# Side-chain edits in a minibinder for a PTS subunit IIB

The target was subunit IIB of a PTS mannose/fructose/sorbose transporter from Lactobacillales.

Target sequence: MISLVRIDDRLIHGQVAVVWTKYLGVSRIIVANNNVAKNESQKMALSLAVPSGVKAFFKTIDDTVGILSDSRSEKMKILVIVDSPQDALQLCNKLPNKINSINIGNYGRINNMNGDKKEQLADNLFVTDDDKKYLDLLCQKVDNVYIQSVPTSNKKKL

Starting minibinder: MTKKEYKELKKEYFDVDIHYLLEEDALKENGGSEEELKEAYDAYMKYHREAEVKINKYEEDNQ

Here is the predicted structure of the unmutated complex.
Amino acid sequence: MISLVRIDDRLIHGQVAVVWTKYLGVSRIIVANNNVAKNESQKMALSLAVPSGVKAFFKTIDDTVGILSDSRSEKMKILVIVDSPQDALQLCNKLPNKINSINIGNYGRINNMNGDKKEQLADNLFVTDDDKKYLDLLCQKVDNVYIQSVPTSNKKKL
Amino acid sequence: MTKKEYKELKKEYFDVDIHYLLEEDALKENGGSEEELKEAYDAYMKYHREAEVKINKYEEDNQ
């Protein structure tokens, strides 16, 4: 079962992964990202930040959907990490009724190549107009969409 | 590799991921040693890398 979907454009980094896996009581992370899934150097770099006793999988969005749709995975507690609201929405659309909460940790600090204006919604959340559309759709599909960097910090529900 | 061989490999690749997900937990629950866990990981990674290269090449060639 999916314990949480987290949006973090740094994916797995620092003590953030340690505190979230400990808080959720999970021993499995799936990084759902089409680019990372095919990039061995990036998988190796991200693996260095995986907490001891936690197994990380680096999969495409479609392969993540395949794993999480399989009934054998239902007895596993899994943290899923994506790097964007758009990819979080893809997971929600392809996994109906399986995602109950979406956490937003970090997103959007780096400007995109299109020069789109960004609005800062929280300390570590910067969004384009397209990102706002994705977040609105996420909030329509998932009751609990919230901003929280680490489990001990304040939640801001969207 | 043929389309049939690709589909069989992709299914096996998926089933191996699921089995590894489950079997490592079983080893931990049954008191598996760090050495047994490392051996299971090494076997999985060897298979995974070899299969993934073939799968990715087929998918790139057949977009």
């Amino acid at each position: 079962m999916i314990s949480l979907v987290r949006i973090d454009d740094r994916l797995i980094h620092g003590q953030v992964a340690v505190v979230w896996t400990k808080y959720l009581g999970v021993s499995r992370i799936i990084v759902a990202n089409n680019n990372v899934a095919k990039n061995e150097s990036q998988k190796m770099a991200l693996s260095l930040a995986v907490p001891s006793g936690v197994k990380a999988f680096f999969k495409t969005i479609d392969d993540t959907v395949g794993i999480l749709s399989d009934s054998r995975s239902e007895k596993m507690k899994i943290l899923v990490i994506v790097d964007s609201p758009q990819d979080a929405l893809q997971l929600c659309n392809k996994l109906p009724n399986k995602i109950n909460s979406i956490n937003i940790g970090n997103y959007g600090r780096i400007n995109n190549m299109n020069g789109d204006k960004k609005e800062q919604l929280a300390d570590n959340l910067f969004v384009t107009d397209d990102d706002k559309k994705y977040l609105d759709l996420l909030c329509q599909k998932v009751d609990n969409v919230y901003i929280q960097s680490v489990p001990t910090s304040n939640k801001k529900k969207l | 590799m043929t389309k049939k061989e690709y589909k069989e490999l992709k299914k096996e690749y998926f089933d191996v991921d699921i089995h590894y997900l489950l079997e490592e937990d079983a080893l931990k629950e049954n008191g598996g040693s760090e050495e047994e866990l490392k051996e299971a990981y090494d076997a999985y990674m060897k298979y995974h890398r070899e299969a993934e290269v073939k799968i990715n090449k087929y998918e790139e060639d057949n977009q």

All structures and outcomes here are computed predictions, with no binding measurements behind them.

## Facing target K59 and R28

The first trial, H48W, replaced a histidine on the binder's second helix that hydrogen-bonded to target K59. The variant ranked lower than the starting design, which remained the current lead. It could not be placed reliably on the target, perhaps because tryptophan was too bulky for this polar contact.

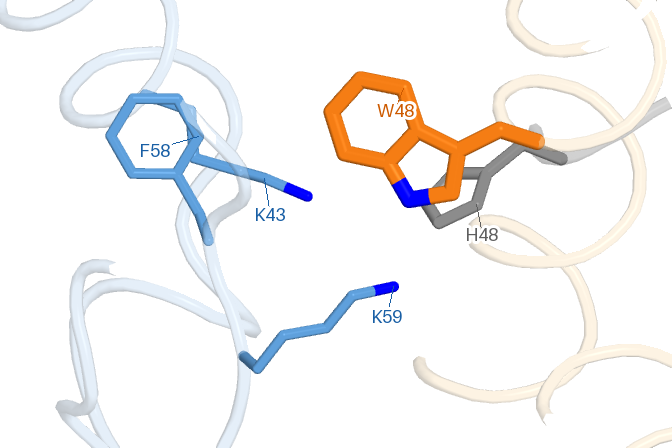
H48W beside target K43, F58 and K59, with the old side chain gray, the new one orange and target residues blue. In every panel, a dashed line is a polar contact in that particular model; a bond that most other predictions lack is treated as absent in the text.

On the binder's first helix, L21 lay against target R28, F57 and M76, with a backbone hydrogen bond to R28. With L21R, predicted affinity decreased. No dependable binding pose emerged; a positive charge probably suited neither the hydrophobic patch nor the target arginine beside it.

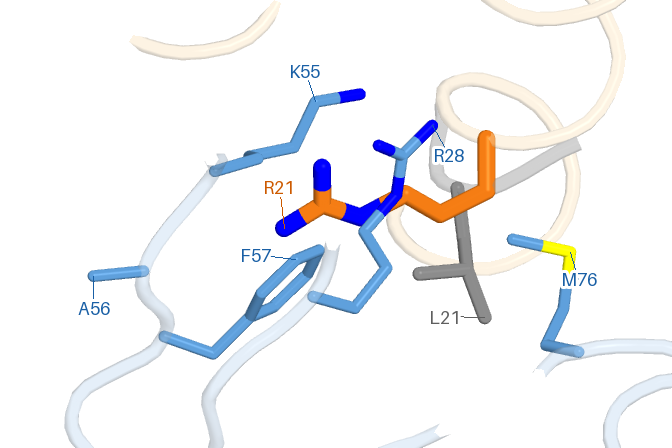
L21R, laid onto the earlier design's pose, near target R28, F57 and M76.

D25W changed a first-helix aspartate that formed a salt bridge with target R28 and touched target M76. It scored below the current lead. Its position on the target was uncertain, but giving up a charge pair for a large ring was a plausible cause.

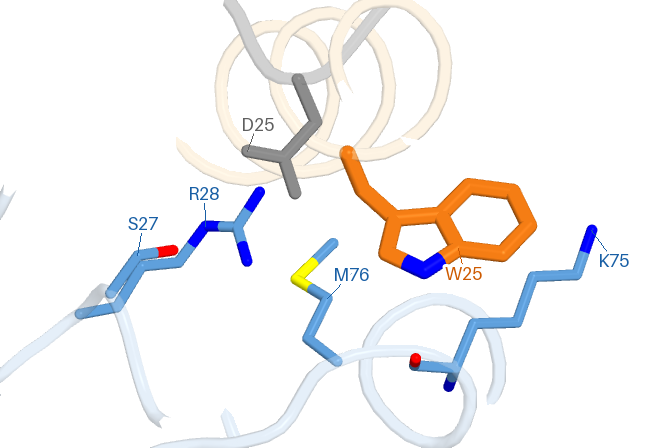
D25W with target S27, R28, K75 and M76.

L21K put lysine in place of the leucine resting on target R28, F57 and M76. This variant ranked lower and had no well-defined pose. As with arginine, the likely problem was a positive charge at a site of nonpolar packing.

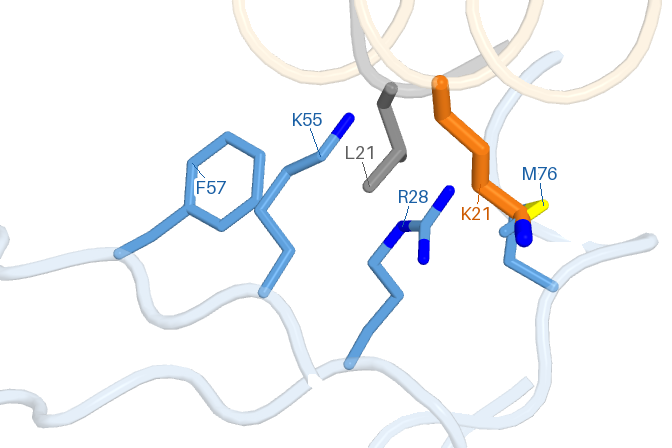
L21K, superimposed on the earlier design's pose, near target R28, F57 and M76.

## The middle of the first helix

H19E altered a binder histidine that had no consistent contact with the target. Predicted affinity increased greatly, and the variant became the current lead. The glutamate had no consistent partner in this model either, although binder L22 now touched target R72, binder K28 hydrogen-bonded to target S27, and binder E24 lost its packing against target K55. These shifts did not clearly explain so large a gain. Added negative charge may have complemented the basic surface around target R72.

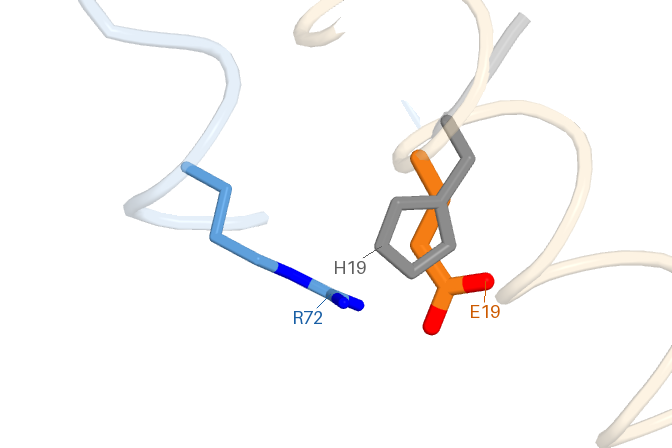
H19E and target R72.

Binder D17 formed a salt bridge with target K59, and D17N substituted its neutral amide counterpart. The result scored below the current lead. N17 hydrogen-bonded to the lysine, while new contacts joined binder K10, Y13 and I18 to target D63, K59 and D70, respectively. Apparently these did not make up for losing the charge pair.

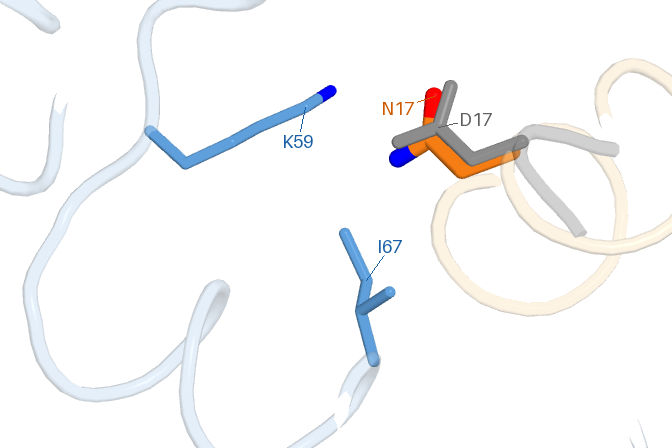
D17N with target K59 and I67.

L21I exchanged the leucine on target R28, F57 and M76 for its isomer. Predicted affinity decreased. Isoleucine kept the same partners and the backbone hydrogen bond; elsewhere, binder I18 traded target I67 for D70, and binder K10 paired with target D63. The contacts gave no clear cause, though branching nearer the backbone may have fitted the patch or the helix less well.

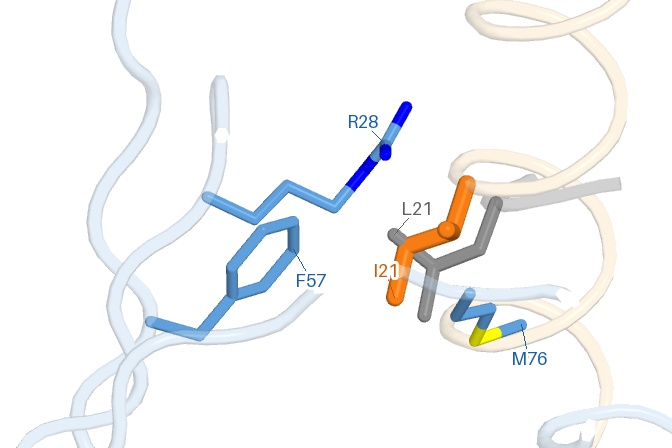
L21I against target R28, F57 and M76.

I18Q put a polar amide where the binder's isoleucine had rested on target I67 and R72. The variant ranked far lower, and its bound arrangement could not be predicted with confidence. Glutamine was probably a poor substitute for a hydrocarbon that could cover target I67 and the nonpolar stem of R72.

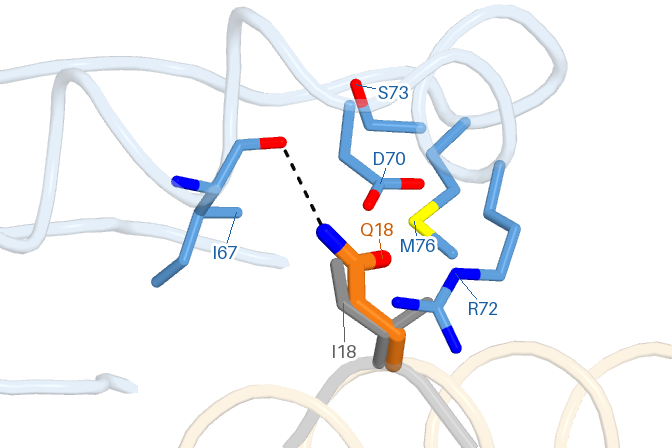
I18Q among target I67, D70, R72 and M76.

## Around target K59, D63 and I67

D17F replaced the aspartate paired with target K59 by an aromatic ring. It scored above the current lead and was carried forward alongside H19E. F17 lay against target F57, K59 and I67, while binder K10 gained a salt bridge to target D63 and binder I18 shifted from target I67 to D70. Both asparagine and phenylalanine gave up the original charge pair, but the ring probably buried enough nonpolar surface to outweigh the loss. A lysine offers a hydrocarbon chain as well as a charge.

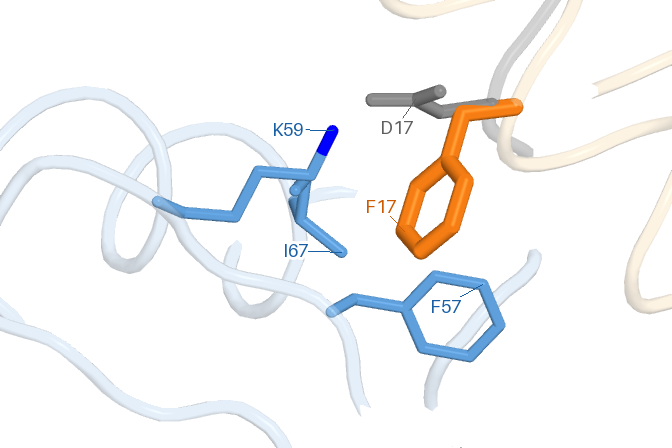
D17F with target F57, K59 and I67.

One turn away, binder F14 touched target D63, G66 and I67, and F14V made this side chain smaller. The variant ranked higher, making F14V/D17F/H19E the current lead. Valine kept the same partners, binder Y13 gained packing on target D63, and binder I18 regained target I67. A compact residue may have let the helix settle more comfortably, particularly with a ring now at binder position 17.

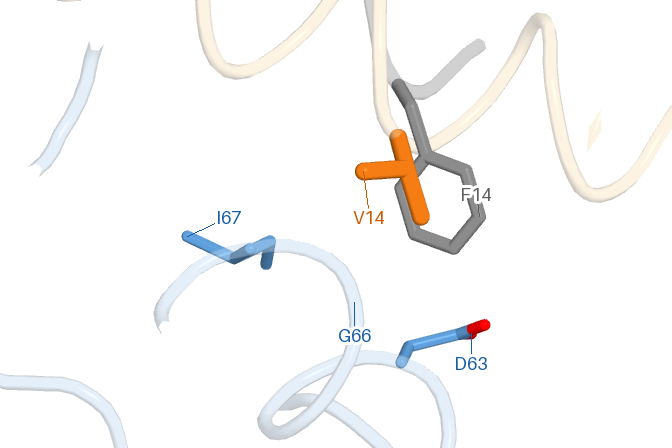
F14V facing target D63, G66 and I67.

By this point binder F17 contacted target I30 as well as F57, K59 and I67. When F17S removed the ring, predicted affinity decreased. Serine hydrogen-bonded to target K59 and still touched I67, but reached neither I30 nor F57. This supported the inference that nonpolar coverage mattered more here than a polar link to the lysine.

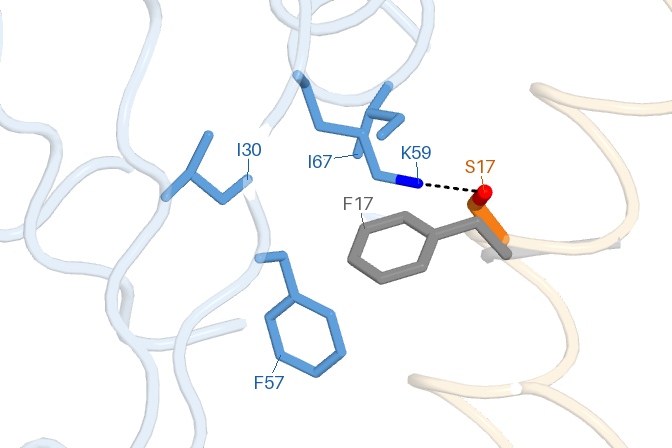
F17S with target I30, F57, K59 and I67.

## The second helix and the flanks of the first

Y47F removed the hydroxyl from a second-helix tyrosine with no regular target partner. The ranking was essentially unchanged, and the edit was not kept. F47 also made no lasting contact, which likely explained the indifference, although the hydrogen bond from binder Y13 to target K59 disappeared.

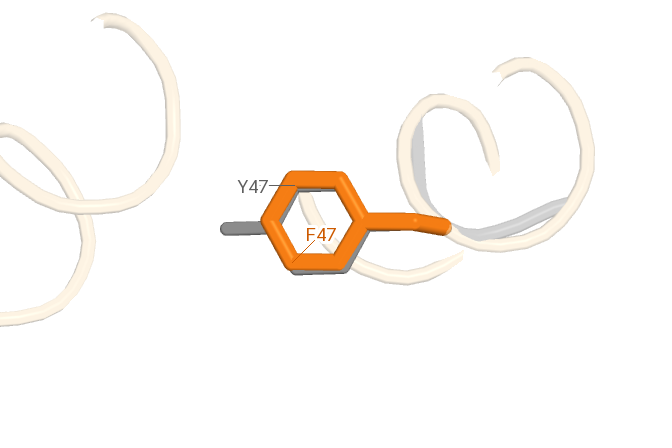
Y47F, with no target residue near enough to be drawn.

Early in the first helix, K10Y replaced the lysine that formed a salt bridge with target D63. It scored far below the current lead. Tyrosine lay against that aspartate and hydrogen-bonded to both its side chain and its backbone, but binder Y13 lost its contacts with target K59 and D63. The new hydrogen bonds apparently could not compensate for the missing charge pair and the disturbed neighbour.

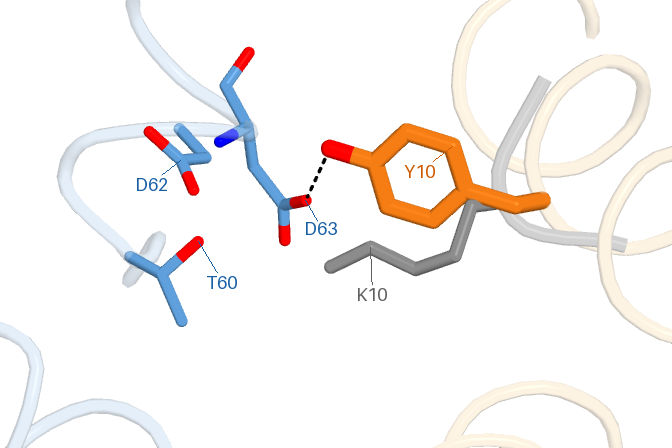
K10Y near target T60, D62 and D63.

On the second helix, binder E52 paired with target K43 but also sat near the negative charge of target E40. E52N left predicted affinity about the same, so the current lead stood. Asparagine only grazed target A37, E40 and K43, and binder Y13 lost its hydrogen bond to target K59. Removing an attraction and a repulsion together may have had little net effect.

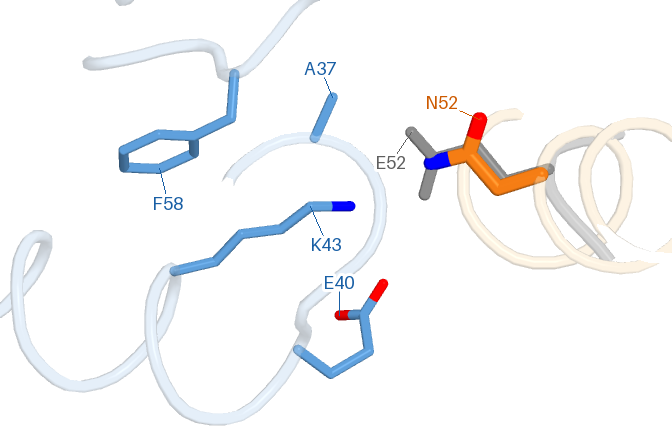
E52N beside target A37, E40 and K43.

Y13H changed the first-helix tyrosine that hydrogen-bonded to target K59 and leaned on target D63. The variant ranked about level with the current lead and was not adopted. Histidine hydrogen-bonded to target D63 instead, suggesting that one polar contact could stand in for another here.

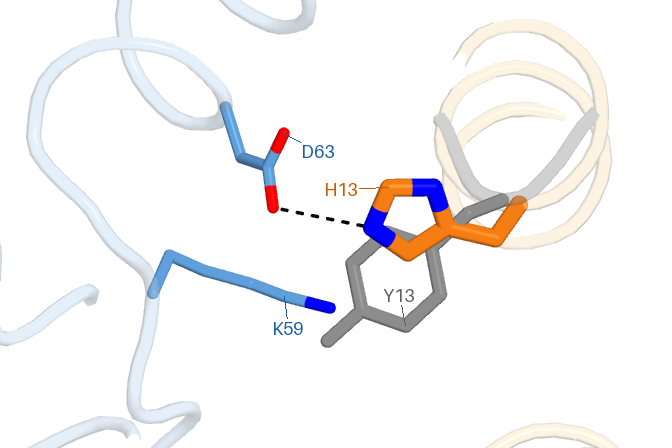
Y13H with target K59 and D63.

In the current lead, binder E19 had come to form a salt bridge with target R72, and E19Q neutralized the glutamate. Predicted affinity held roughly steady, and E19 stayed. Glutamine made only marginal contact with the arginine, so the salt bridge seemed dispensable. The earlier gain from H19E may therefore have owed more to removing histidine, or to a better helix-forming residue, than to negative charge.

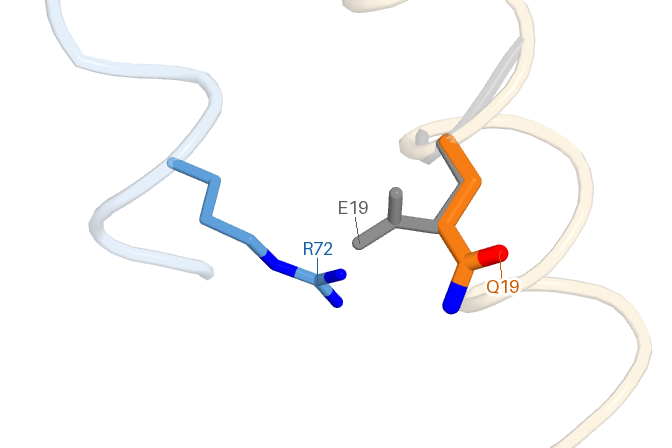
E19Q and target R72.

E52K reversed the charge of the binder glutamate near target E40 and K43. It scored about the same as the current lead, which was retained. Lysine merely brushed target A37 and T60 and formed no salt bridge with E40. With acidic, neutral and basic residues performing alike, this position probably contributed little.

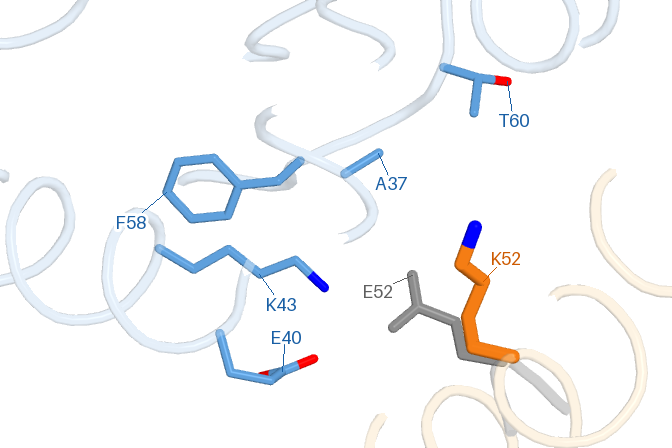
E52K near target A37, E40, K43 and T60.

Binder Y41, on the second helix, rested against target K55. Y41E made no appreciable difference to the ranking and was not carried forward. Glutamate formed a salt bridge with that lysine and binder Y20 gained a hydrogen bond to it, while binder Y44 lost contact with target F57. The polar gains may have balanced the lost packing.

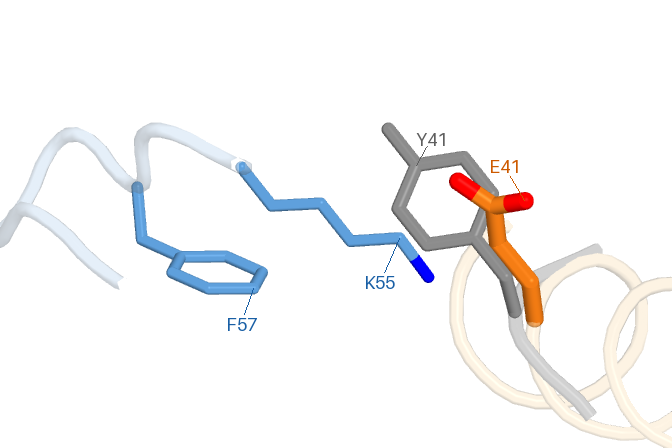
Y41E with target K55 and F57.

L22K placed a lysine where the first-helix leucine touched target R72 and M76. Predicted affinity was largely unaffected, and the leucine remained. Lysine kept both contacts, presumably through its hydrocarbon stem, with its charge free to reach solvent.

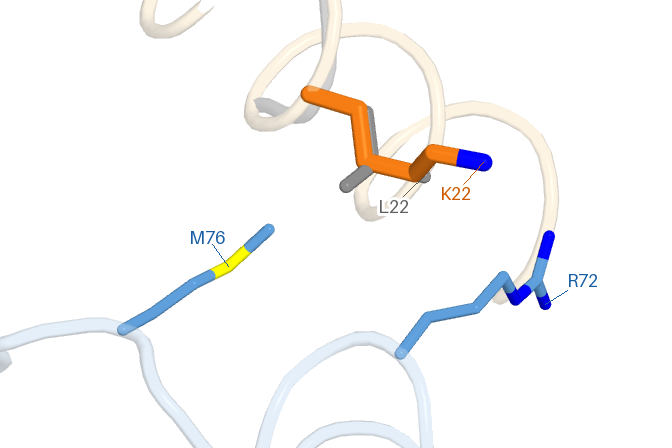
L22K beside target R72 and M76.

## What this target wants from a binder

The best design overall carried F14V/D17F/H19E. It ranked far higher than the start, and its interface was predicted with confidence.

Final sequence: MTKKEYKELKKEYVDVFIEYLLEEDALKENGGSEEELKEAYDAYMKYHREAEVKINKYEEDNQ

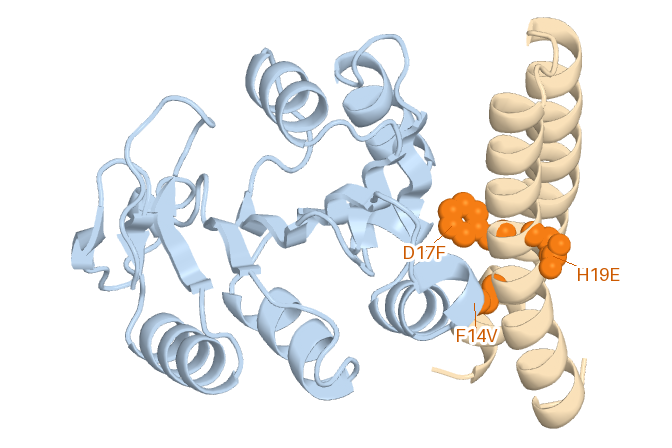
The final complex, with the target pale blue, the binder pale orange and side chains that differ from the start shown as orange spheres.

The predictions favored a hydrophobic strip along the binder's first helix. Position 14 did better with a compact valine against target G66 and I67, and position 17 with phenylalanine across target I30, F57, K59 and I67. Isoleucine was preferred at binder position 18, over target I67 and R72, and leucine at position 21, against target R28, F57 and M76.

Around that strip, the predictions favored complementary charges, notably binder K10 opposite target D63 and binder D25 opposite target R28. Binder position 19 fared much better with glutamate than with histidine, and glutamine served about as well as glutamate. Binder positions 13, 22, 41, 47 and 52 tolerated the substitutions tried.

The binder edits to avoid, by these predictions, were above all glutamine at 18 and tyrosine at 10. Also disfavored were a positive charge or isoleucine at 21, small neutral polar residues at 17, and tryptophan at 25 or 48.